User: The target is a putative pre-16S rRNA nuclease from Bacillota: MRKMALDIGDVRIGVATSDPLGVIASGYKTLYRKEIENIYGEVLGICQKESVDTIVIGLPRNMDGTNGNRAEISLKFGEELKKLSGDKIKIVYMDERLTSVQAERILISSGVRRDDRKKVIDKVAATIILETYLNKIS

The starting design is a 76-residue minibinder: GKREMVERLKKILYIYVKTGEMHVDEFKQVLREMMAVASEDKRRQVQKVYNKADYPEVYDVELLFAIAIIERMIAQ

Here is the predicted structure of the unmutated complex.
Amino acid sequence: MRKMALDIGDVRIGVATSDPLGVIASGYKTLYRKEIENIYGEVLGICQKESVDTIVIGLPRNMDGTNGNRAEISLKFGEELKKLSGDKIKIVYMDERLTSVQAERILISSGVRRDDRKKVIDKVAATIILETYLNKIS
Amino acid sequence: GKREMVERLKKILYIYVKTGEMHVDEFKQVLREMMAVASEDKRRQVQKVYNKADYPEVYDVELLFAIAIIERMIAQ
């Protein structure tokens, strides 16, 4: 079955999915929270449609390894999904190797302008989370 | 050296983001050089990047991973 990753934000949630063999992670969709009445139902509906058995949620920890407000929001989101799915879907929290913060730092030091950095990060954030997970379990 | 590899990768990333042009052969060459000097753990990580270097849909992701790996190699 496929794996999914979520990049949970205040305004939107980035979704990435894998192939059934876990070789390629790719972007699936962006969910805009104000346009979706039941955000948890939307996520779980995608899981059913795409035969997802695992949701990987990125934890945007502080550089010192402590949890900030963003990590707490992600934890709460994952616990709600676990509750609503009745344990049918495995929820994994990923203490990531490459974060949106780290990706932005790399782009800055590479000379990439802010508009282009935001575009790249928005495109790849959920995919980075999922690929990190797939690389870890392989 | 490792800092030179970082700068080569950053240049490839910059050109790709700005123009859409991907210097795949140079990317793969830097990855091979990284593997030649990496510890076993880092070599495995770079190999996974190398195996995906021909997939256009993940060029930006794999470039970011490559740079993160070499920067960690320098920090150690």

Where do they meet?

Expert: Binder helix 4 lies against a largely hydrophobic target surface that includes Leu98, Ile106, Leu107, Val124 and Ile128. Helix 1 reaches the target around Ser109 to Val112, and helix 3 meets its Glu131 and Asn135. All structures and effects on binding here are computed, not measured.

User: What does R72E do to the binder?

Expert: Arg72, in helix 4, hydrogen-bonds to the backbone of target Arg97. With the mutation, predicted affinity is higher, so this becomes the working design. Glu72 hardly reaches Arg97, but binder Gln45 gains a hydrogen bond to it. Removing a positive charge beside an arginine probably helps.

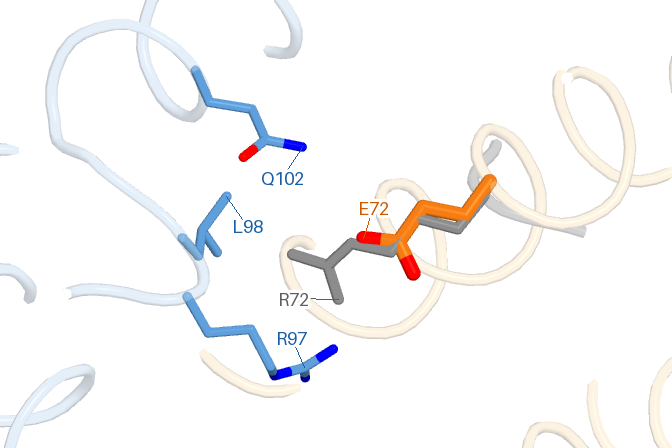
R72E near target Arg97, Leu98 and Gln102, with the old side chain gray, the new one orange and target residues blue. Dashes in these pictures mark polar contacts in a single prediction; the text follows the consensus of the predictions, so the two can differ.

User: And L64Y+A68V?

Expert: In helix 4, Leu64 packs against target Ala103, Ile106 and Leu107, while Ala68 grazes Leu98, Gln102 and Ile106. Predicted affinity is much lower. Tyr64 hydrogen-bonds to target Gln102 and reaches Ile128 but loses Leu107, and Val68 makes little contact. The larger pair may fit poorly, though neither can be blamed alone.

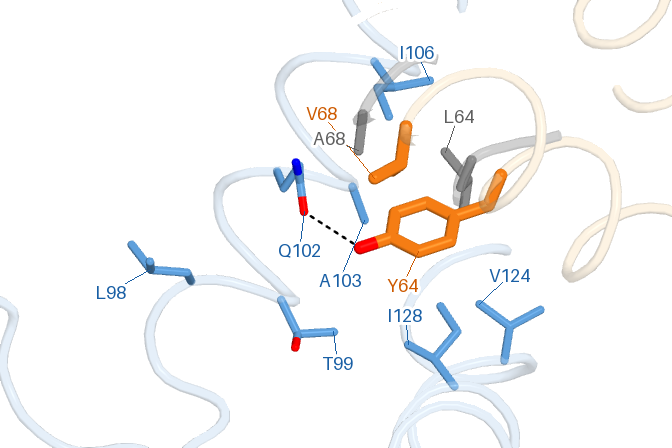
L64Y+A68V among target Leu98, Gln102, Ala103, Ile106 and Ile128.

User: What about K10S?

Expert: Lys10, in helix 1, hydrogen-bonds to target Ser109 and rests against it and Ser110. Predicted binding is unchanged, and the mutation is dropped. Ser10 hydrogen-bonds to Ser110, perhaps trading one polar contact for an equivalent.

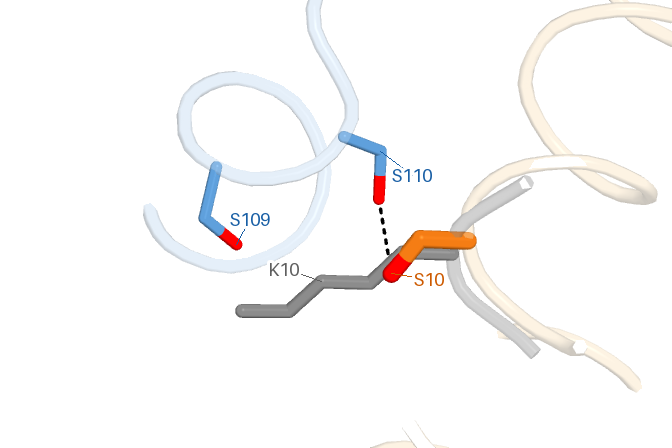
K10S beside target Ser109 and Ser110.

User: How does E62Q fare?

Expert: Glu62, in helix 4, sits near the like charge of target Glu131. Predicted binding is improved, and the working design takes on Gln62. It only brushes Glu131, so relief of repulsion is the likely reason. Binder Lys52 also gains a hydrogen bond to the backbone of target Val23, and binder Val58 settles against Ile24.

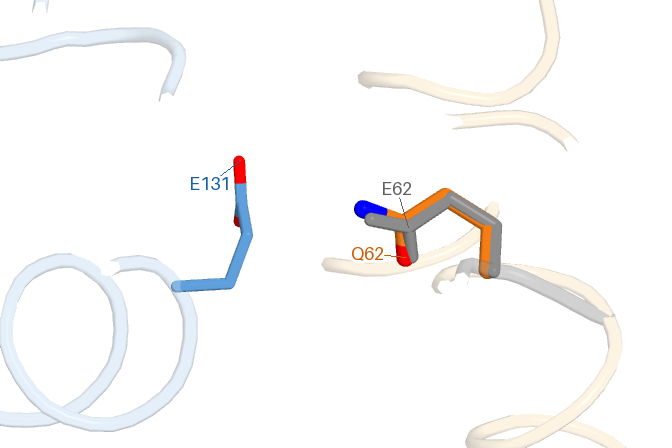
E62Q beside target Glu131.

User: What happens with D60Y?

Expert: Asp60, in helix 4, forms a salt bridge with target Lys123 and lies against Val124. Here predicted affinity is lower. Tyr60 meets target Leu107 and Val120 instead, while binder Tyr14, Val17 and Val61 each lose some packing. The bulky ring may displace its neighbors.

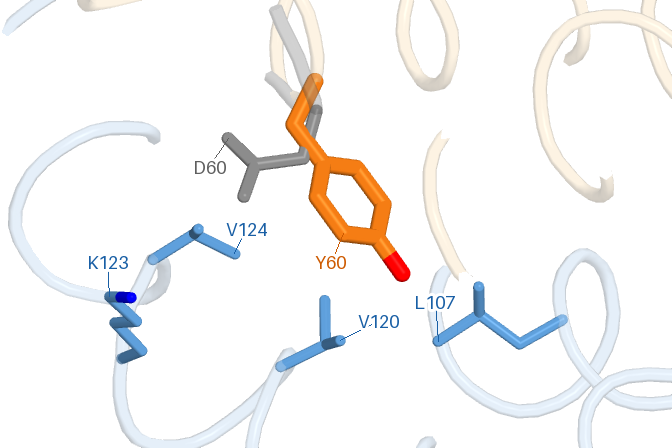
D60Y among target Leu107, Val120, Lys123 and Val124.

User: And Y16K+E72D?

Expert: Tyr16, in helix 1, grazes target Lys123, and Glu72 has no consistent partner. Predicted binding is sharply reduced. The complex cannot be placed reliably, so contacts offer no explanation and the two effects cannot be separated.

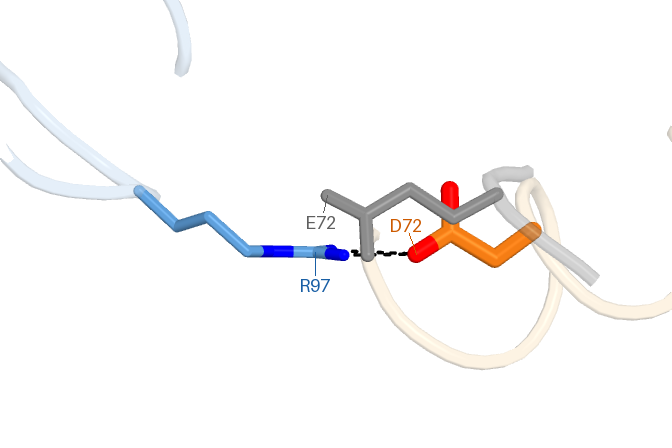
E72D near target Arg97.

User: What does R3E do?

Expert: Arg3, in helix 1, makes no lasting contact with the target. Reversing its charge leaves predicted binding unchanged, probably because Glu3 also stays clear of the interface.

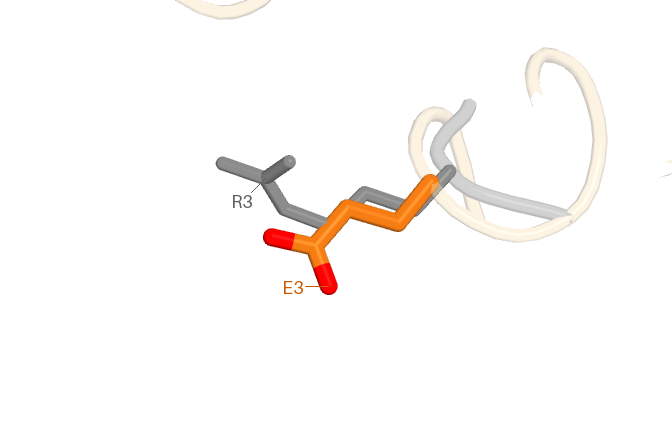
R3E, with no target residue close enough to show.

User: And R3E+D41E?

Expert: Like Arg3, Asp41 in helix 3 has no regular target partner. Predicted binding is again unchanged. Neither glutamate engages the target, and the working design keeps Arg3 and Asp41.

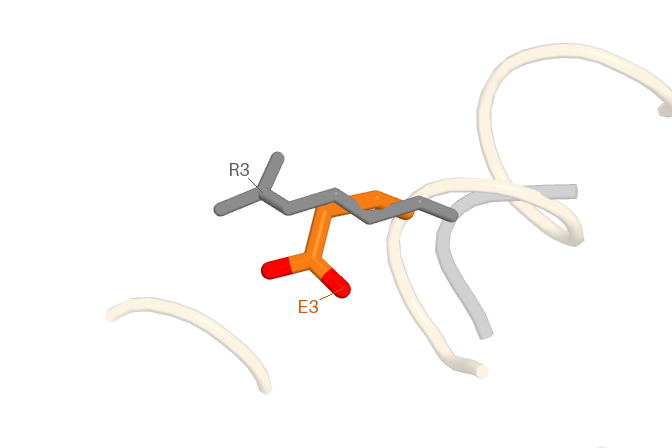
R3E from this pair, with no target residue within drawing range.

User: How about L64E+A68T?

Expert: Leu64 rests on target Ala103, Ile106 and Leu107, with Ala68 just reaching Leu98 and Ile106. The pair makes predicted affinity far lower. Glu64 keeps Ala103 and Ile106 but loses Leu107, and Thr68 only skims Ile106. Placing a charge on a hydrophobic patch is plausibly costly, though threonine may contribute.

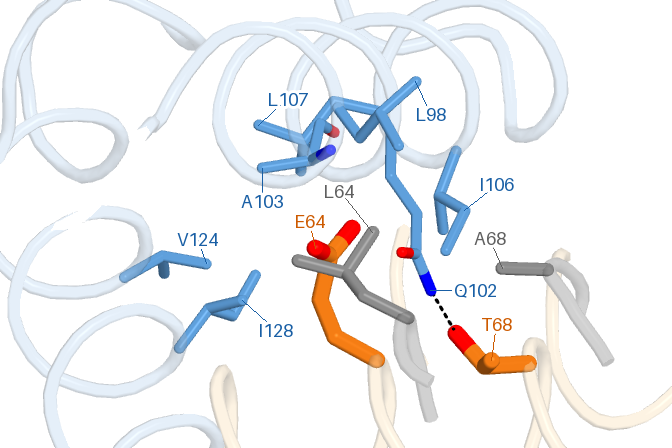
L64E+A68T among target Leu98, Ala103, Ile106 and Leu107.

User: What does Y14H change?

Expert: Tyr14, in helix 1, lies against target Gly111 and Val112. Predicted binding is essentially unchanged, so Tyr14 stays. His14 hydrogen-bonds to the backbone of target Ser110 and Gly111, which may just offset the lost packing.

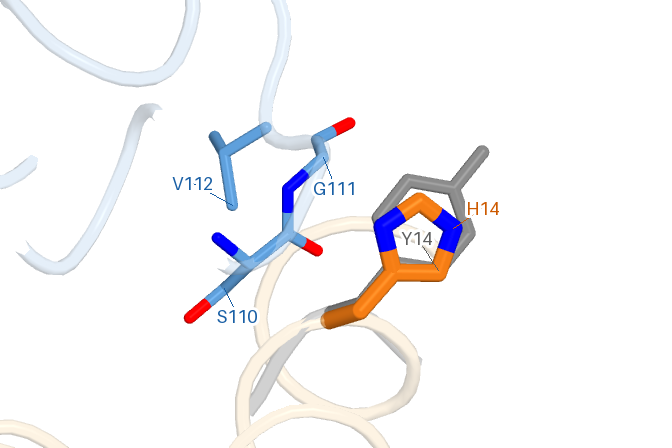
Y14H beside target Ser110, Gly111 and Val112.

User: And Y16L?

Expert: Tyr16 has only its glancing contact with target Lys123. With leucine, predicted binding is reduced. Leu16 has no steady partner, and binder Lys10 loses target Ser109 and Ser110 as binder Tyr14 moves onto them. Tyr16 may therefore help position helix 1.

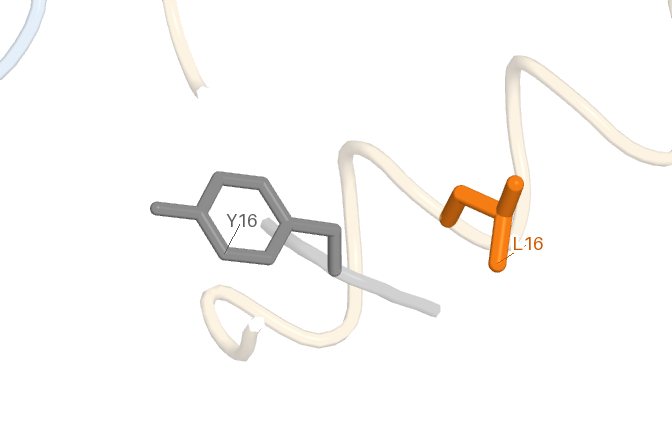
Y16L, with the old binder overlaid on the new pose and no target residue close enough to show.

User: What about L64G?

Expert: This removes the side chain that covers target Ala103, Ile106 and Leu107. Predicted affinity is much lower, and no reliable pose emerges. Glycine offers no hydrophobic packing and tends to weaken helices, and either could explain the loss.

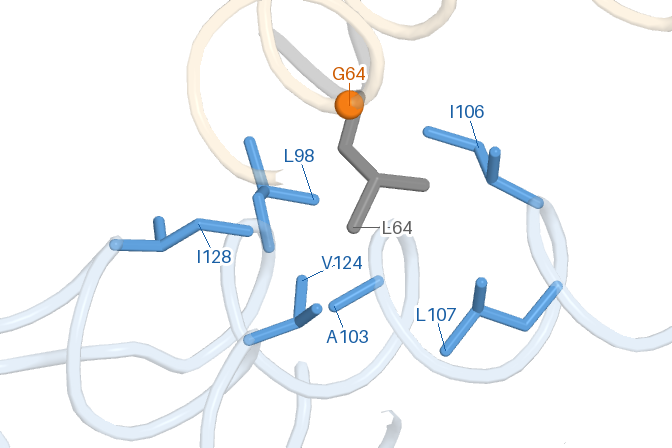
L64G facing target Leu98, Ala103, Ile106 and Leu107.

User: How does I69M+E72M fare?

Expert: In helix 4, Ile69 brushes target Arg97, and Glu72 has no firm contact. The result is unchanged predicted binding, and the pair is set aside. Neither methionine engages the target. This suggests that the earlier gain at position 72 comes from losing arginine more than from adding a negative charge.

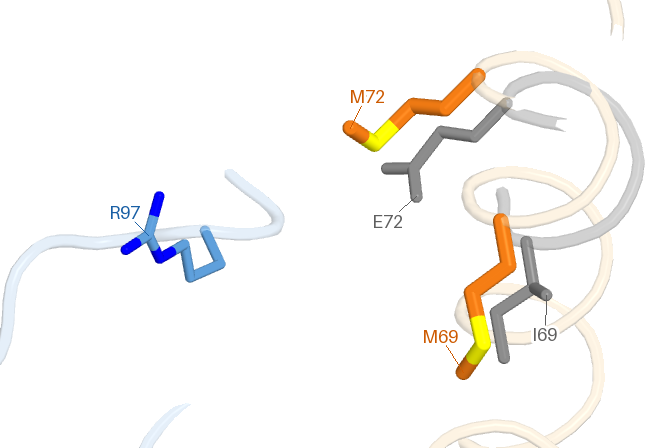
I69M+E72M near target Arg97.

User: And Y14H+D60V?

Expert: Tyr14 rests on target Gly111 and Val112, while Asp60 pairs with Lys123 and touches Val124. Predicted affinity is higher, and both mutations enter the working design. His14 hydrogen-bonds to the backbone of target Ser110 and Gly111, Val60 lightly touches Val120 and Val124, and binder Leu13 and Val17 gain packing.

Since Y14H alone is neutral, the gain probably comes from Val60 or the combination. A compact nonpolar residue may suit the target's valines better than aspartate or tyrosine, even without the salt bridge.

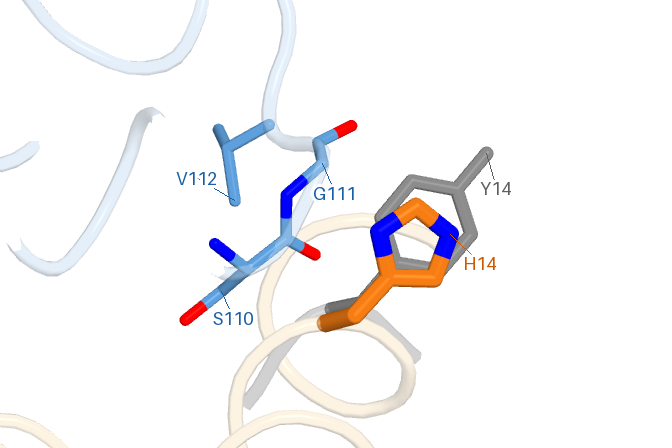
Y14H from this pair, beside target Ser110, Gly111 and Val112.

User: What does F65M do?

Expert: Phe65, in helix 4, packs against target Leu98, Ile128 and Glu131. Predicted binding is reduced. Met65 retains only Glu131, suggesting that the flexible chain cannot cover the hydrophobic surface as the ring does.

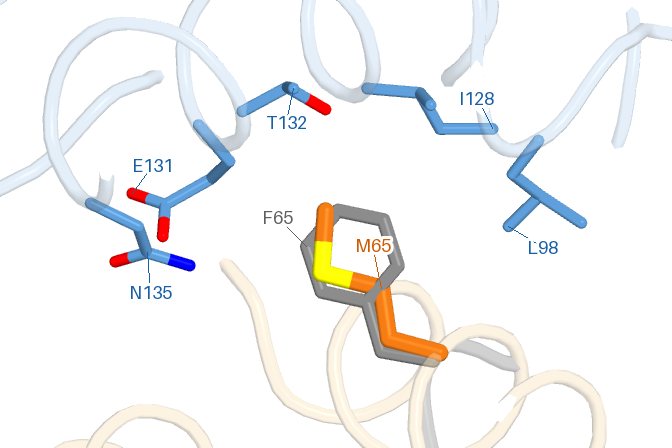
F65M among target Leu98, Ile128 and Glu131.

User: And H14G+H23Y?

Expert: His14 hydrogen-bonds to the backbone of target Ser110 and Gly111, while His23, in a binder loop, has no stable partner. Predicted binding is about unchanged, and the working design stands. Gly14 barely reaches target Ser110 and Val112, and Tyr23 finds no partner either, so the histidine's hydrogen bonds seem dispensable.

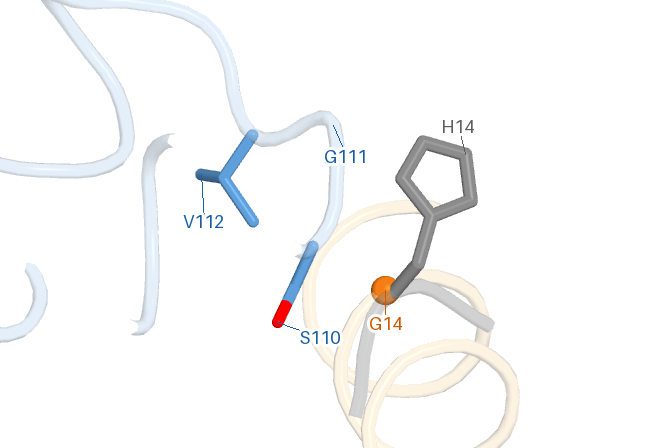
H14G beside target Ser110, Gly111 and Val112.

User: Which design is best overall?

Expert: The one carrying Y14H+D60V+E62Q+R72E: GKREMVERLKKILHIYVKTGEMHVDEFKQVLREMMAVASEDKRRQVQKVYNKADYPEVYVVQLLFAIAIIEEMIAQ

Its predicted affinity is much higher than the starting design's, and its interface is modelled with confidence. In this complex, binder Gln62 hydrogen-bonds to target Glu131.

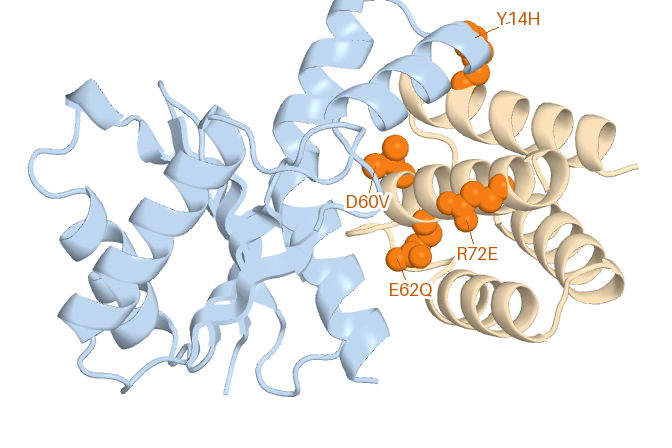
The final complex, with the target pale blue, the binder pale orange and the side chains that differ from the start as orange spheres.

User: What does this target want from a binder?

Expert: The predictions favor a hydrophobic face on helix 4, with leucine at 64 against target Leu98 and Ile106, and phenylalanine at 65 over Leu98 and Ile128. Binder Val61 and Ile67 extend that face, Leu13 and Val17 add packing from helix 1, and Lys48 and Lys52 make polar contacts with target Asn135 and Glu131, though none of these is varied.

Around that core, they favor a neutral polar residue at 62, a compact nonpolar one at 60 (tested only alongside His14), glutamate or perhaps methionine at 72, and tyrosine at 16. Binder positions 3, 10, 14, 23, 41 and 69 tolerate the substitutions tried. The predictions argue against like charges beside target Arg97 and Glu131, a bulky ring at 60, and giving up Leu64 or Phe65.